# A minibinder against the strands of a bacterial peptidase domain

Let's begin with a tryptophan. It sat on a strand near the end of our target, a bacterial peptidase S24/S26A/S26B/S26C domain-containing protein, and offered its broad aromatic ring to a 90-residue minibinder.

Here is the target: MNKYLNSRVLLPIYLCKVEAGFPSPAENYVEQELDLKEHLIRNSDSTFLVRATGKSMVNVGISPGDILIVDKSLEAKNNSIIIVSIDGELTVKRLIKDNENKKSYLKSENLDYPNIDLKIESDTMIWGVVTYSIHKTT

And here is the starting binder: GDDDDEDSDISMIFTADQFLELGEEAAKVPGVKPKSDEEALDMLVELLKAAEESEQGTVEMSSRRFMALMRVLVAAGVDVSFLAPEPFLQ

This is the structural model for those sequences.
């Protein structure tokens, strides 16, 4: 057994809903415990972290400084946000699969950035699927 | 920061455990090989020292630096499949 896989951090998560601005009494809370690592990471052996440093995905809520959780074991599907190598550099893009036209391209979620056609001779490799972004608000 | 390359869209974040795994895979490679093996070992030693200094924290590097490291390690015969996709390993 990998001793690092047994290092759990259990945190309370409150299920109290905020309804119409009316505060709920504390006795209406349903408290559960959440292992944040287990919740965010399906398989730690296939998961790695990157920091978004550019603005190519800002229109889907990925801002510079955000931490992205990437799972290399997931199959990239249409609309997946992926980490992809293009000409020896890693970047984050949305994968668009147009099965009707048998075409695939990489889309930035920022109009200032061009799409990248996967049928062209570019050397592209998918490194993994982004499952979460973590944005620090402070 | 120091990597003001405007072409960078992401940077890689590593934990100490990931550097330990790189060291374990590198230790499986038999002895000294061509000059590419020496470059890979030198880079890995420097990264392991950086991880030791960060103790329990993360070490961040630009995607350009990361890709250069991965290509050097693959050329040295190090198994990096826990990070790199199969087409990269060919």
């Amino acid at each position: 057994m990998n001793k690092y896989l047994n290092s759990r951090v259990l945190l309370p998560i409150y299920l109290c809903k905020v309804e119409a601005g009316f505060p709920s009494p504390a006795e209406n809370y349903v408290e559960q415990e959440l292992d944040l690592k287990e919740h965010l990471i399906r398989n730690s052996d296939s998961t790695f972290l990157v920091r978004a440093t550019g603005k190519s995905m800002v229109n889907v809520g990925i801002s510079p400084g955000d931490i992205l959780i990437v799972d290399k074991s997931l199959e990239a599907k249409n609309n997946s946000i992926i980490i992809v190598s293009i000409d020896g550099e890693l970047t984050v893009k949305r994968l668009i699969k147009d099965n009707e036209n048998k075409k695939s391209y990489l889309k930035s979620e920022n109009l200032d950035y061009p799409n990248i056609d996967l049928k062209i001779e570019s050397d592209t490799m998918i490194w993994g699927v982004v499952t979460y972004s973590i944005h620090k608000t402070t | 920061g120091d990597d003001d390359d405007e072409d960078s869209d992401i940077s890689m974040i590593f934990t100490a455990d990931q550097f330990l795994e790189l060291g374990e895979e590198a230790a499986k490679v038999p002895g000294v090989k061509p000059k590419s093996d020496e470059e890979a070992l030198d880079m890995l030693v420097e990264l392991l020292k950086a991880a030791e200094e960060s103790e329990q924290g993360t070490v961040e590097m630009s995607s350009r630096r990361f890709m250069a490291l991965m290509r050097v390690l693959v050329a040295a015969g190090v198994d990096v499949s826990f990070l790199a996709p199969e087409p990269f390993l060919q």

All the structures and binding outcomes here were computer predictions, and none was measured.

That tryptophan was the target's Trp127, and the binder's fourth helix and C-terminal loop gathered around it. The binder's first strand, residues 10 to 13, paired with the target's backbone at Leu49 and Arg51, while the loop leading into that strand met target Thr53 and Gly54. Each mutant carried one substitution and was compared with the best design so far, which I'll call the reference. At first, that was the starting binder.

## The first strand and the surrounding contacts

We start in that leading loop with S8D. The binder's Ser8 had a backbone hydrogen bond with target Thr53. Honestly, the S8D mutant looked like a wash in the prediction, and the reference stayed. Asp8 kept the same bond, which probably depended little on the side chain at this position.

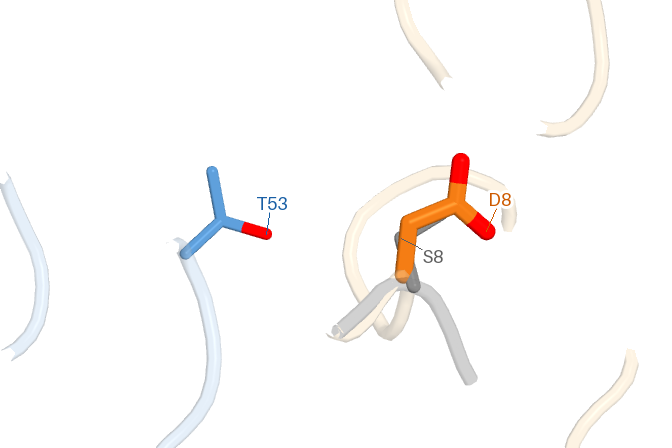
S8D beside target Thr53, with the old side chain in gray, the new one in orange and the target in blue. Only one of the repeated predictions is pictured each time, with dashes for its possible hydrogen bonds; the discussion ignores those that don't recur across predictions.

M67H changed the fourth helix, where Met67 lay against target Gly88, Leu90 and Trp127. With M67H in this binder, predicted binding went down, so methionine stayed. His67 could not be placed with confidence. My reading is that a rigid, more polar ring was a poor replacement for a flexible chain on this greasy surface.

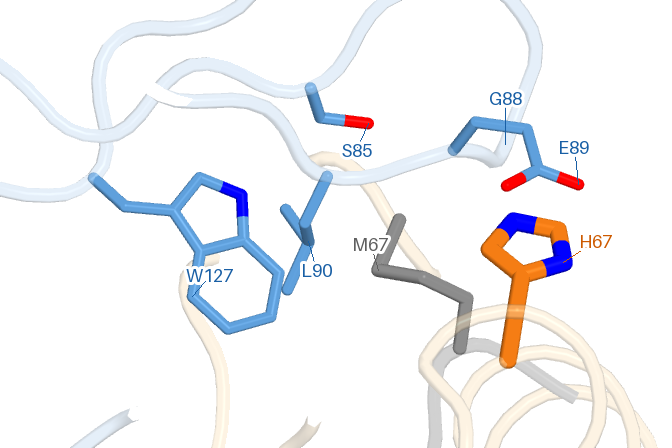
M67H among target Ser85, Gly88, Glu89, Leu90 and Trp127.

On the first strand, M12I replaced a methionine that touched target Phe48, Val50 and Leu90. M12I appeared to have no real effect on modelled binding and was not kept. Ile12 held on to Val50 and Leu90 but lost Phe48, suggesting that this position had room for a different hydrophobic shape.

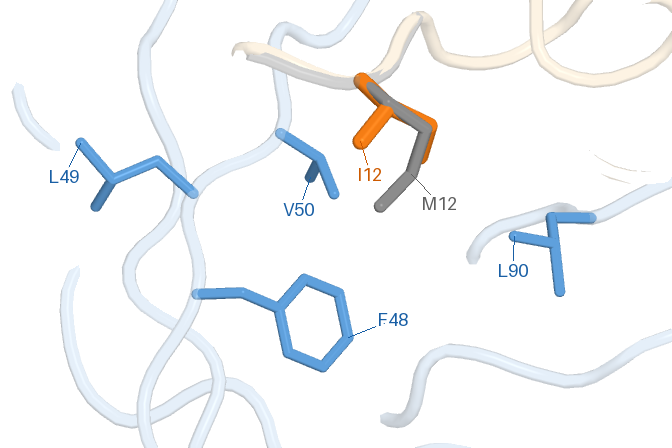
M12I with target Phe48, Leu49, Val50 and Leu90.

Now take I10D, on the same strand. Ile10 nestled against target Val50, Ile83, Leu90 and Val92, and had a backbone hydrogen bond with Thr53. In this model, I10D appeared to leave the binder far worse at binding the target, and it was dropped. No reliable pose emerged for Asp10. The likely problem was the cost of stripping water from a carboxylate to put it among nonpolar side chains.

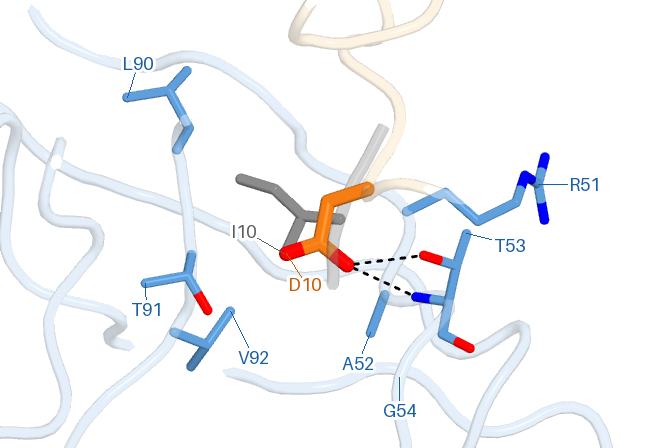
I10D with nearby target residues, including Thr53, Leu90 and Val92.

D17T took us to the second helix, where Asp17 only grazed target Tyr4. The D17T mutant came out, frankly, about level in predicted binding, and the reference stood. Thr17 made no lasting contact with the target, and presumably there had been little to lose.

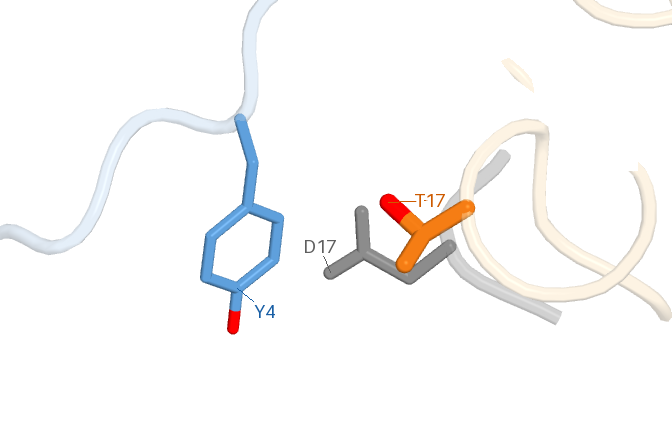
D17T near target Tyr4.

I10K brought us back to the binder's Ile10 and its target neighbors Val50, Ile83, Leu90 and Val92. When lysine went in, computed binding fell a long way, so isoleucine remained. The placement of Lys10 was uncertain. Charges of both signs had now fared badly, which pointed to a hydrophobic patch with no good way to accommodate either.

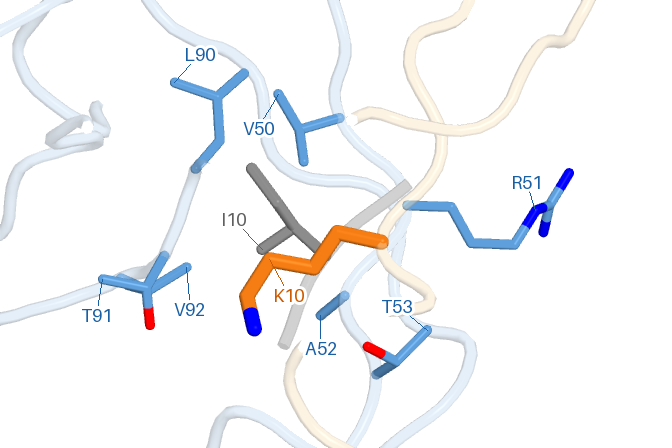
I10K with target residues including Val50, Thr53, Leu90 and Val92.

I10V shortened that same isoleucine, in that same patch, by one carbon. I10V appeared to improve predicted binding, and this mutant became the reference. Val10 kept target Val50, Leu90 and Val92 and the bond with Thr53, while trading Ile83 for Thr91. Elsewhere, binder Asp9 gained a salt bridge to target Lys93 and binder Met67 reached target Ser85, although binder Met12 lost target Val50. Valine is still nonpolar and well suited to a strand, and its smaller size may have let this segment settle more comfortably.

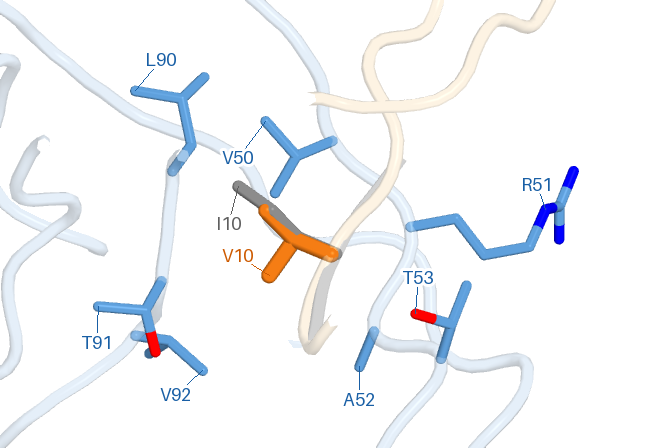
I10V with target residues including Val50, Leu90, Thr91 and Val92.

## The polar contacts and the helices behind them

With Val10 in place, Q18S altered a second-helix glutamine that brushed target Thr47 and Phe48. In the model, Q18S left the binder worse at binding, and it was set aside. Ser18 had no stable contact, and the binder shifted on the target. Its Met12, Leu22 and Glu25 picked up target Leu90, Phe48 and Trp127, respectively, while its Asp9, Ile13 and Phe66 lost target Lys93, Ile67 and Leu90. Perhaps the glutamine had helped set the binder's orientation despite its light touch.

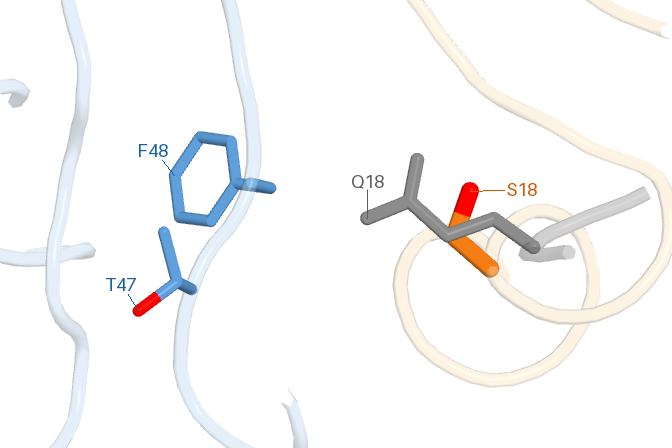
Q18S beside target Thr47 and Phe48.

E60S was on the second strand, where Glu60 leaned on target Arg51 and formed a salt bridge with it. Honestly, the E60S mutant looked like a step backward in the prediction, so glutamate stayed. Ser60 hardly reached the arginine. Binder Met12 gained contacts with target Val50 and Leu90, but these apparently could not make up for the missing charge pair.

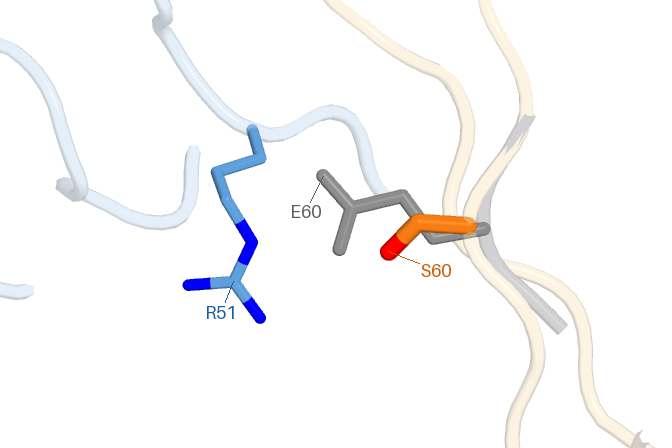
E60S beside target Arg51.

A75K put a lysine on the fourth helix, where Ala75 had no regular contact with the target. With that substitution made, predicted binding stayed put, and so did the reference. Lys75 found no partner either, so its charge was probably left to the solvent.

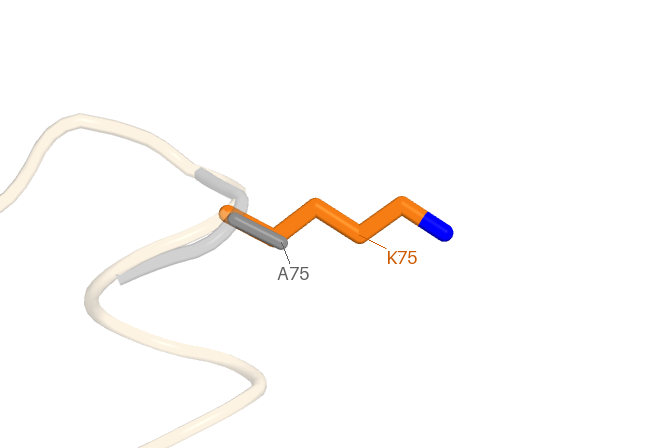
A75K, with no target residue close enough to draw.

D9M was back in the leading loop. Asp9 made backbone hydrogen bonds with target Thr53 and Gly54, and further hydrogen bonds to Ser56, Thr91 and the backbone of Val92. It also rested against Thr91 and paired with the charge of Lys93. D9M appeared to impair modelled binding and was not carried forward. Met9 kept backbone bonding with Thr53 and touched target Glu89, but lost the rest. Its neighbors rearranged too: binder Ser8 bonded to target Ser56 and Val92 in place of Thr53, and binder Val10 gave up target Thr53 and Thr91 for Arg51. Most likely, a nonpolar chain could not stand in for a carboxylate in this polar network.

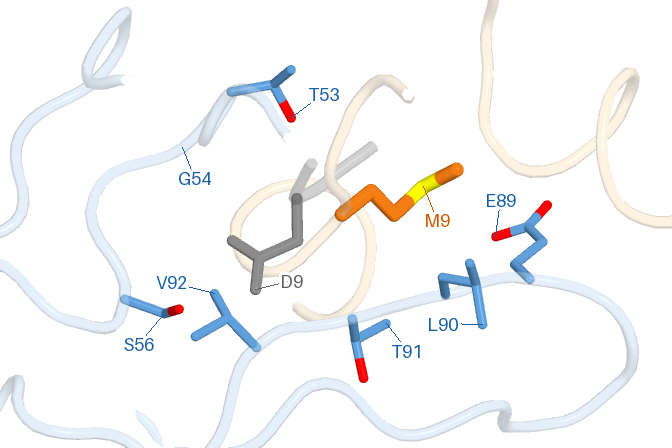
D9M with target residues including Thr53, Ser56, Glu89 and Thr91.

E21R reversed a charge on the second helix, where Glu21 had no persistent target contact. In this model, E21R appeared to leave the binder better at binding the target, so the reference now carried Val10 and Arg21. Arg21 had no persistent contact either, which left the gain unexplained. A longer-range attraction to target Asp45 is possible, but that is a guess.

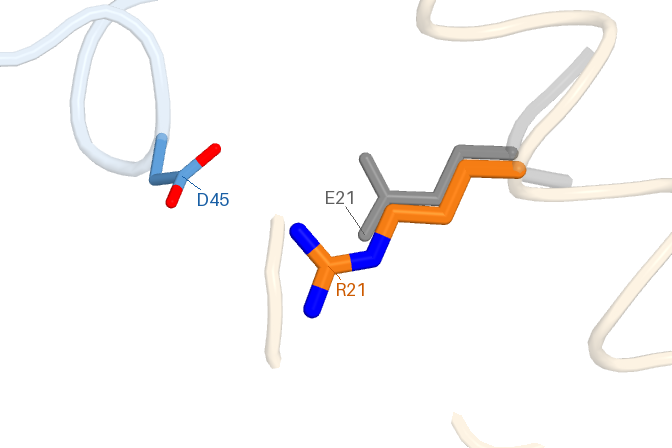
E21R with target Asp45.

On the third helix, L41Q replaced a leucine that sat away from the target. In predicted binding, the L41Q mutant looked like a draw, and Leu41 stayed. Gln41 was also out of contact, and the modelled interface seemed indifferent to the added polarity.

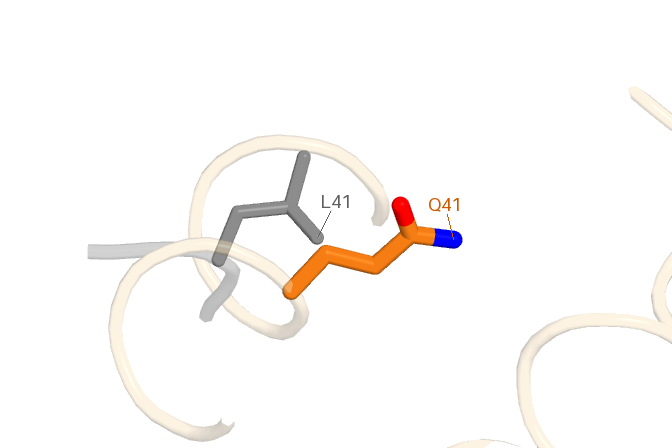
L41Q, with no target residue within drawing range.

F19L exchanged an aromatic ring for a smaller branched chain on the second helix, where Phe19 had no sustained contact with the target. Once F19L was made, computed binding went up, and Leu19 joined Val10 and Arg21 in the reference. Leu19 did not engage the target either, so the contacts offered no explanation. It may have changed how the binder packed internally.

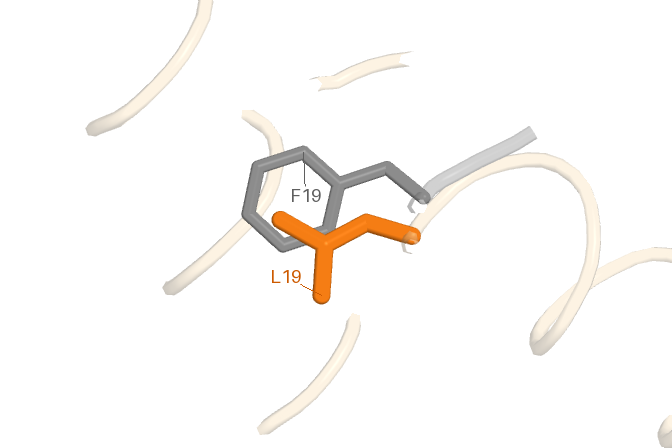
F19L, with no target residue near enough to show.

## The two ends of the binder

L83V was in the C-terminal loop, where Leu83 lightly touched target Phe48, Lys72 and Trp127. L83V appeared to weaken predicted binding, and leucine was retained. Val83 settled against Phe48 alone, and binder Met67 lost target Ser85. The longer leucine may have been useful for spanning this surface, even loosely.

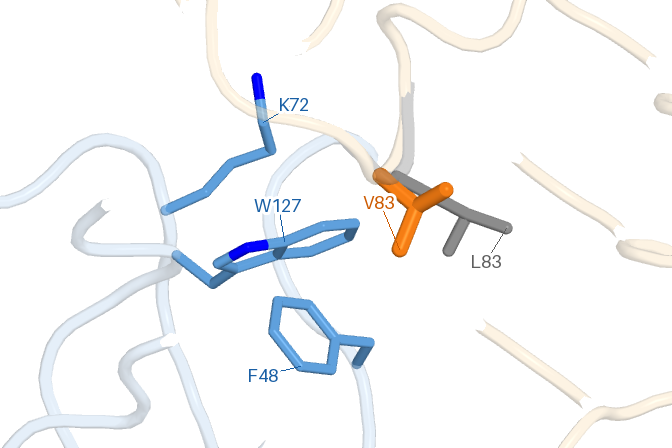
L83V among target Phe48, Lys72 and Trp127.

At the other end, in the first helix, D7K replaced an aspartate that just skimmed target Glu89. In the model, D7K left the binder no better or worse at binding, and it was not adopted. You might have expected a salt bridge, but Lys7 also only skimmed Glu89, probably too loosely for the charge to matter.

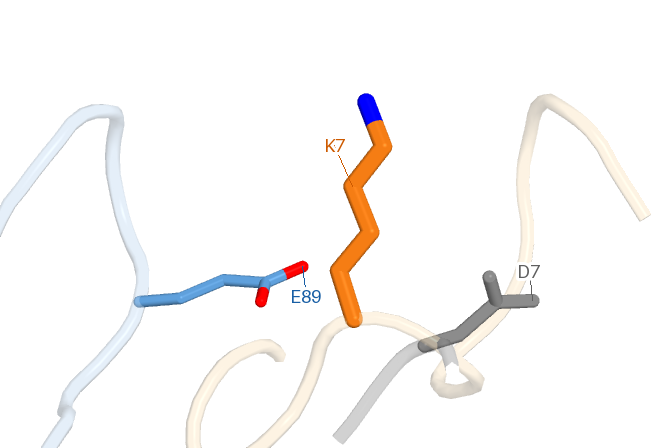
D7K near target Glu89.

Next door, S8Q changed the loop serine, which in this reference hydrogen-bonded to target Thr53. Honestly, the S8Q mutant looked like another wash in the prediction, so serine stayed. Gln8 had a backbone hydrogen bond with Thr53, as Asp8 had earlier. That again suggested that several polar side chains could serve here.

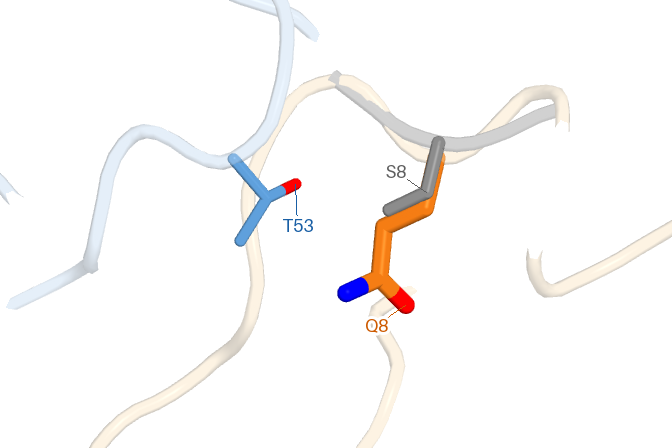
S8Q beside target Thr53.

F88V returned us to the C-terminal loop, where Phe88 lay against target Met125 and Trp127. With F88V in the binder, predicted binding dropped steeply, and the reference was unchanged. Val88 kept no steady hold on the target. Valine presumably lacked both the reach and the flat face that had let phenylalanine cover the methionine and the tryptophan.

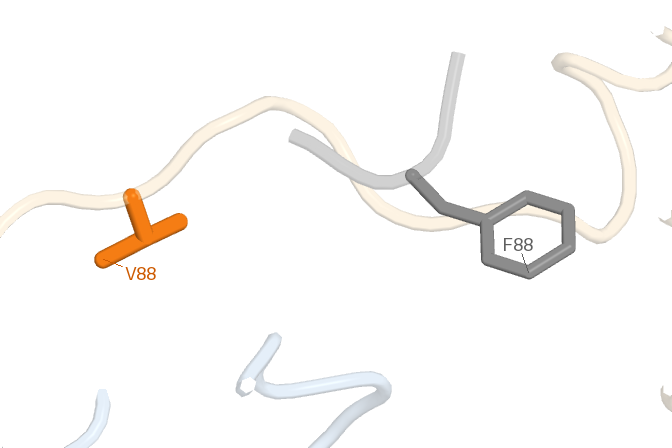
F88V, with the old binder laid onto the new pose and no target residue close enough to draw.

## The interface as a whole

The best design in the series carried I10V, E21R and F19L. It ranked far above the starting binder in predicted binding, and its interface was modelled with confidence.

Here is its sequence: GDDDDEDSDVSMIFTADQLLRLGEEAAKVPGVKPKSDEEALDMLVELLKAAEESEQGTVEMSSRRFMALMRVLVAAGVDVSFLAPEPFLQ

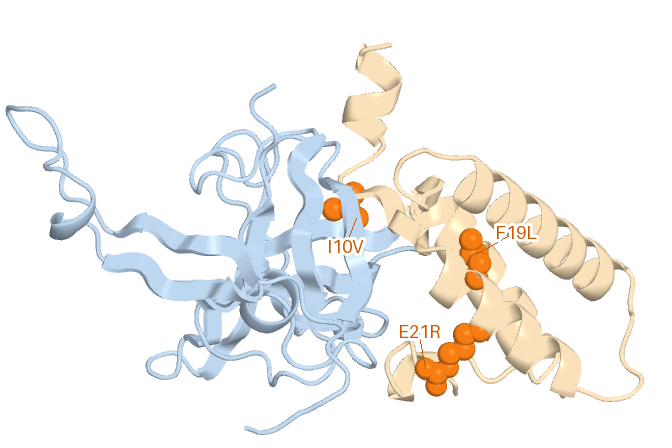
The final complex, with the target in pale blue, the binder in pale orange and the side chains that differ from the start as orange spheres.

So what did this target want? The predictions favored a binder strand paired with target Leu49 and Arg51, with nonpolar side chains at binder positions 10, 12 and 13. At position 10, valine did better than isoleucine and either charge was very costly, whereas position 12 accepted methionine or isoleucine. Beside that strand, the predictions favored acidic residues with specific partners: Asp9 in the hydrogen-bond network around target Ser56 and Thr91, and Glu60 against target Arg51.

Around target Leu90, Met125 and Trp127, they favored generous hydrophobic cover, with flexible Met67, leucine at 83 and especially aromatic Phe88. The binder's Phe66 shared that surface, and its Arg64 paired with target Glu89, although neither was varied. On the second helix, Gln18, Leu19 and Arg21 were preferred despite little or no direct contact, while the substitutions tried at binder positions 7, 8, 17, 41 and 75 made little difference.

If you follow these predictions, avoid charge at position 10, histidine at 67 and serine at 18. Don't give up the carboxylates at 9 and 60, and don't shorten the side chains at 83 and 88 that reached toward the tryptophan.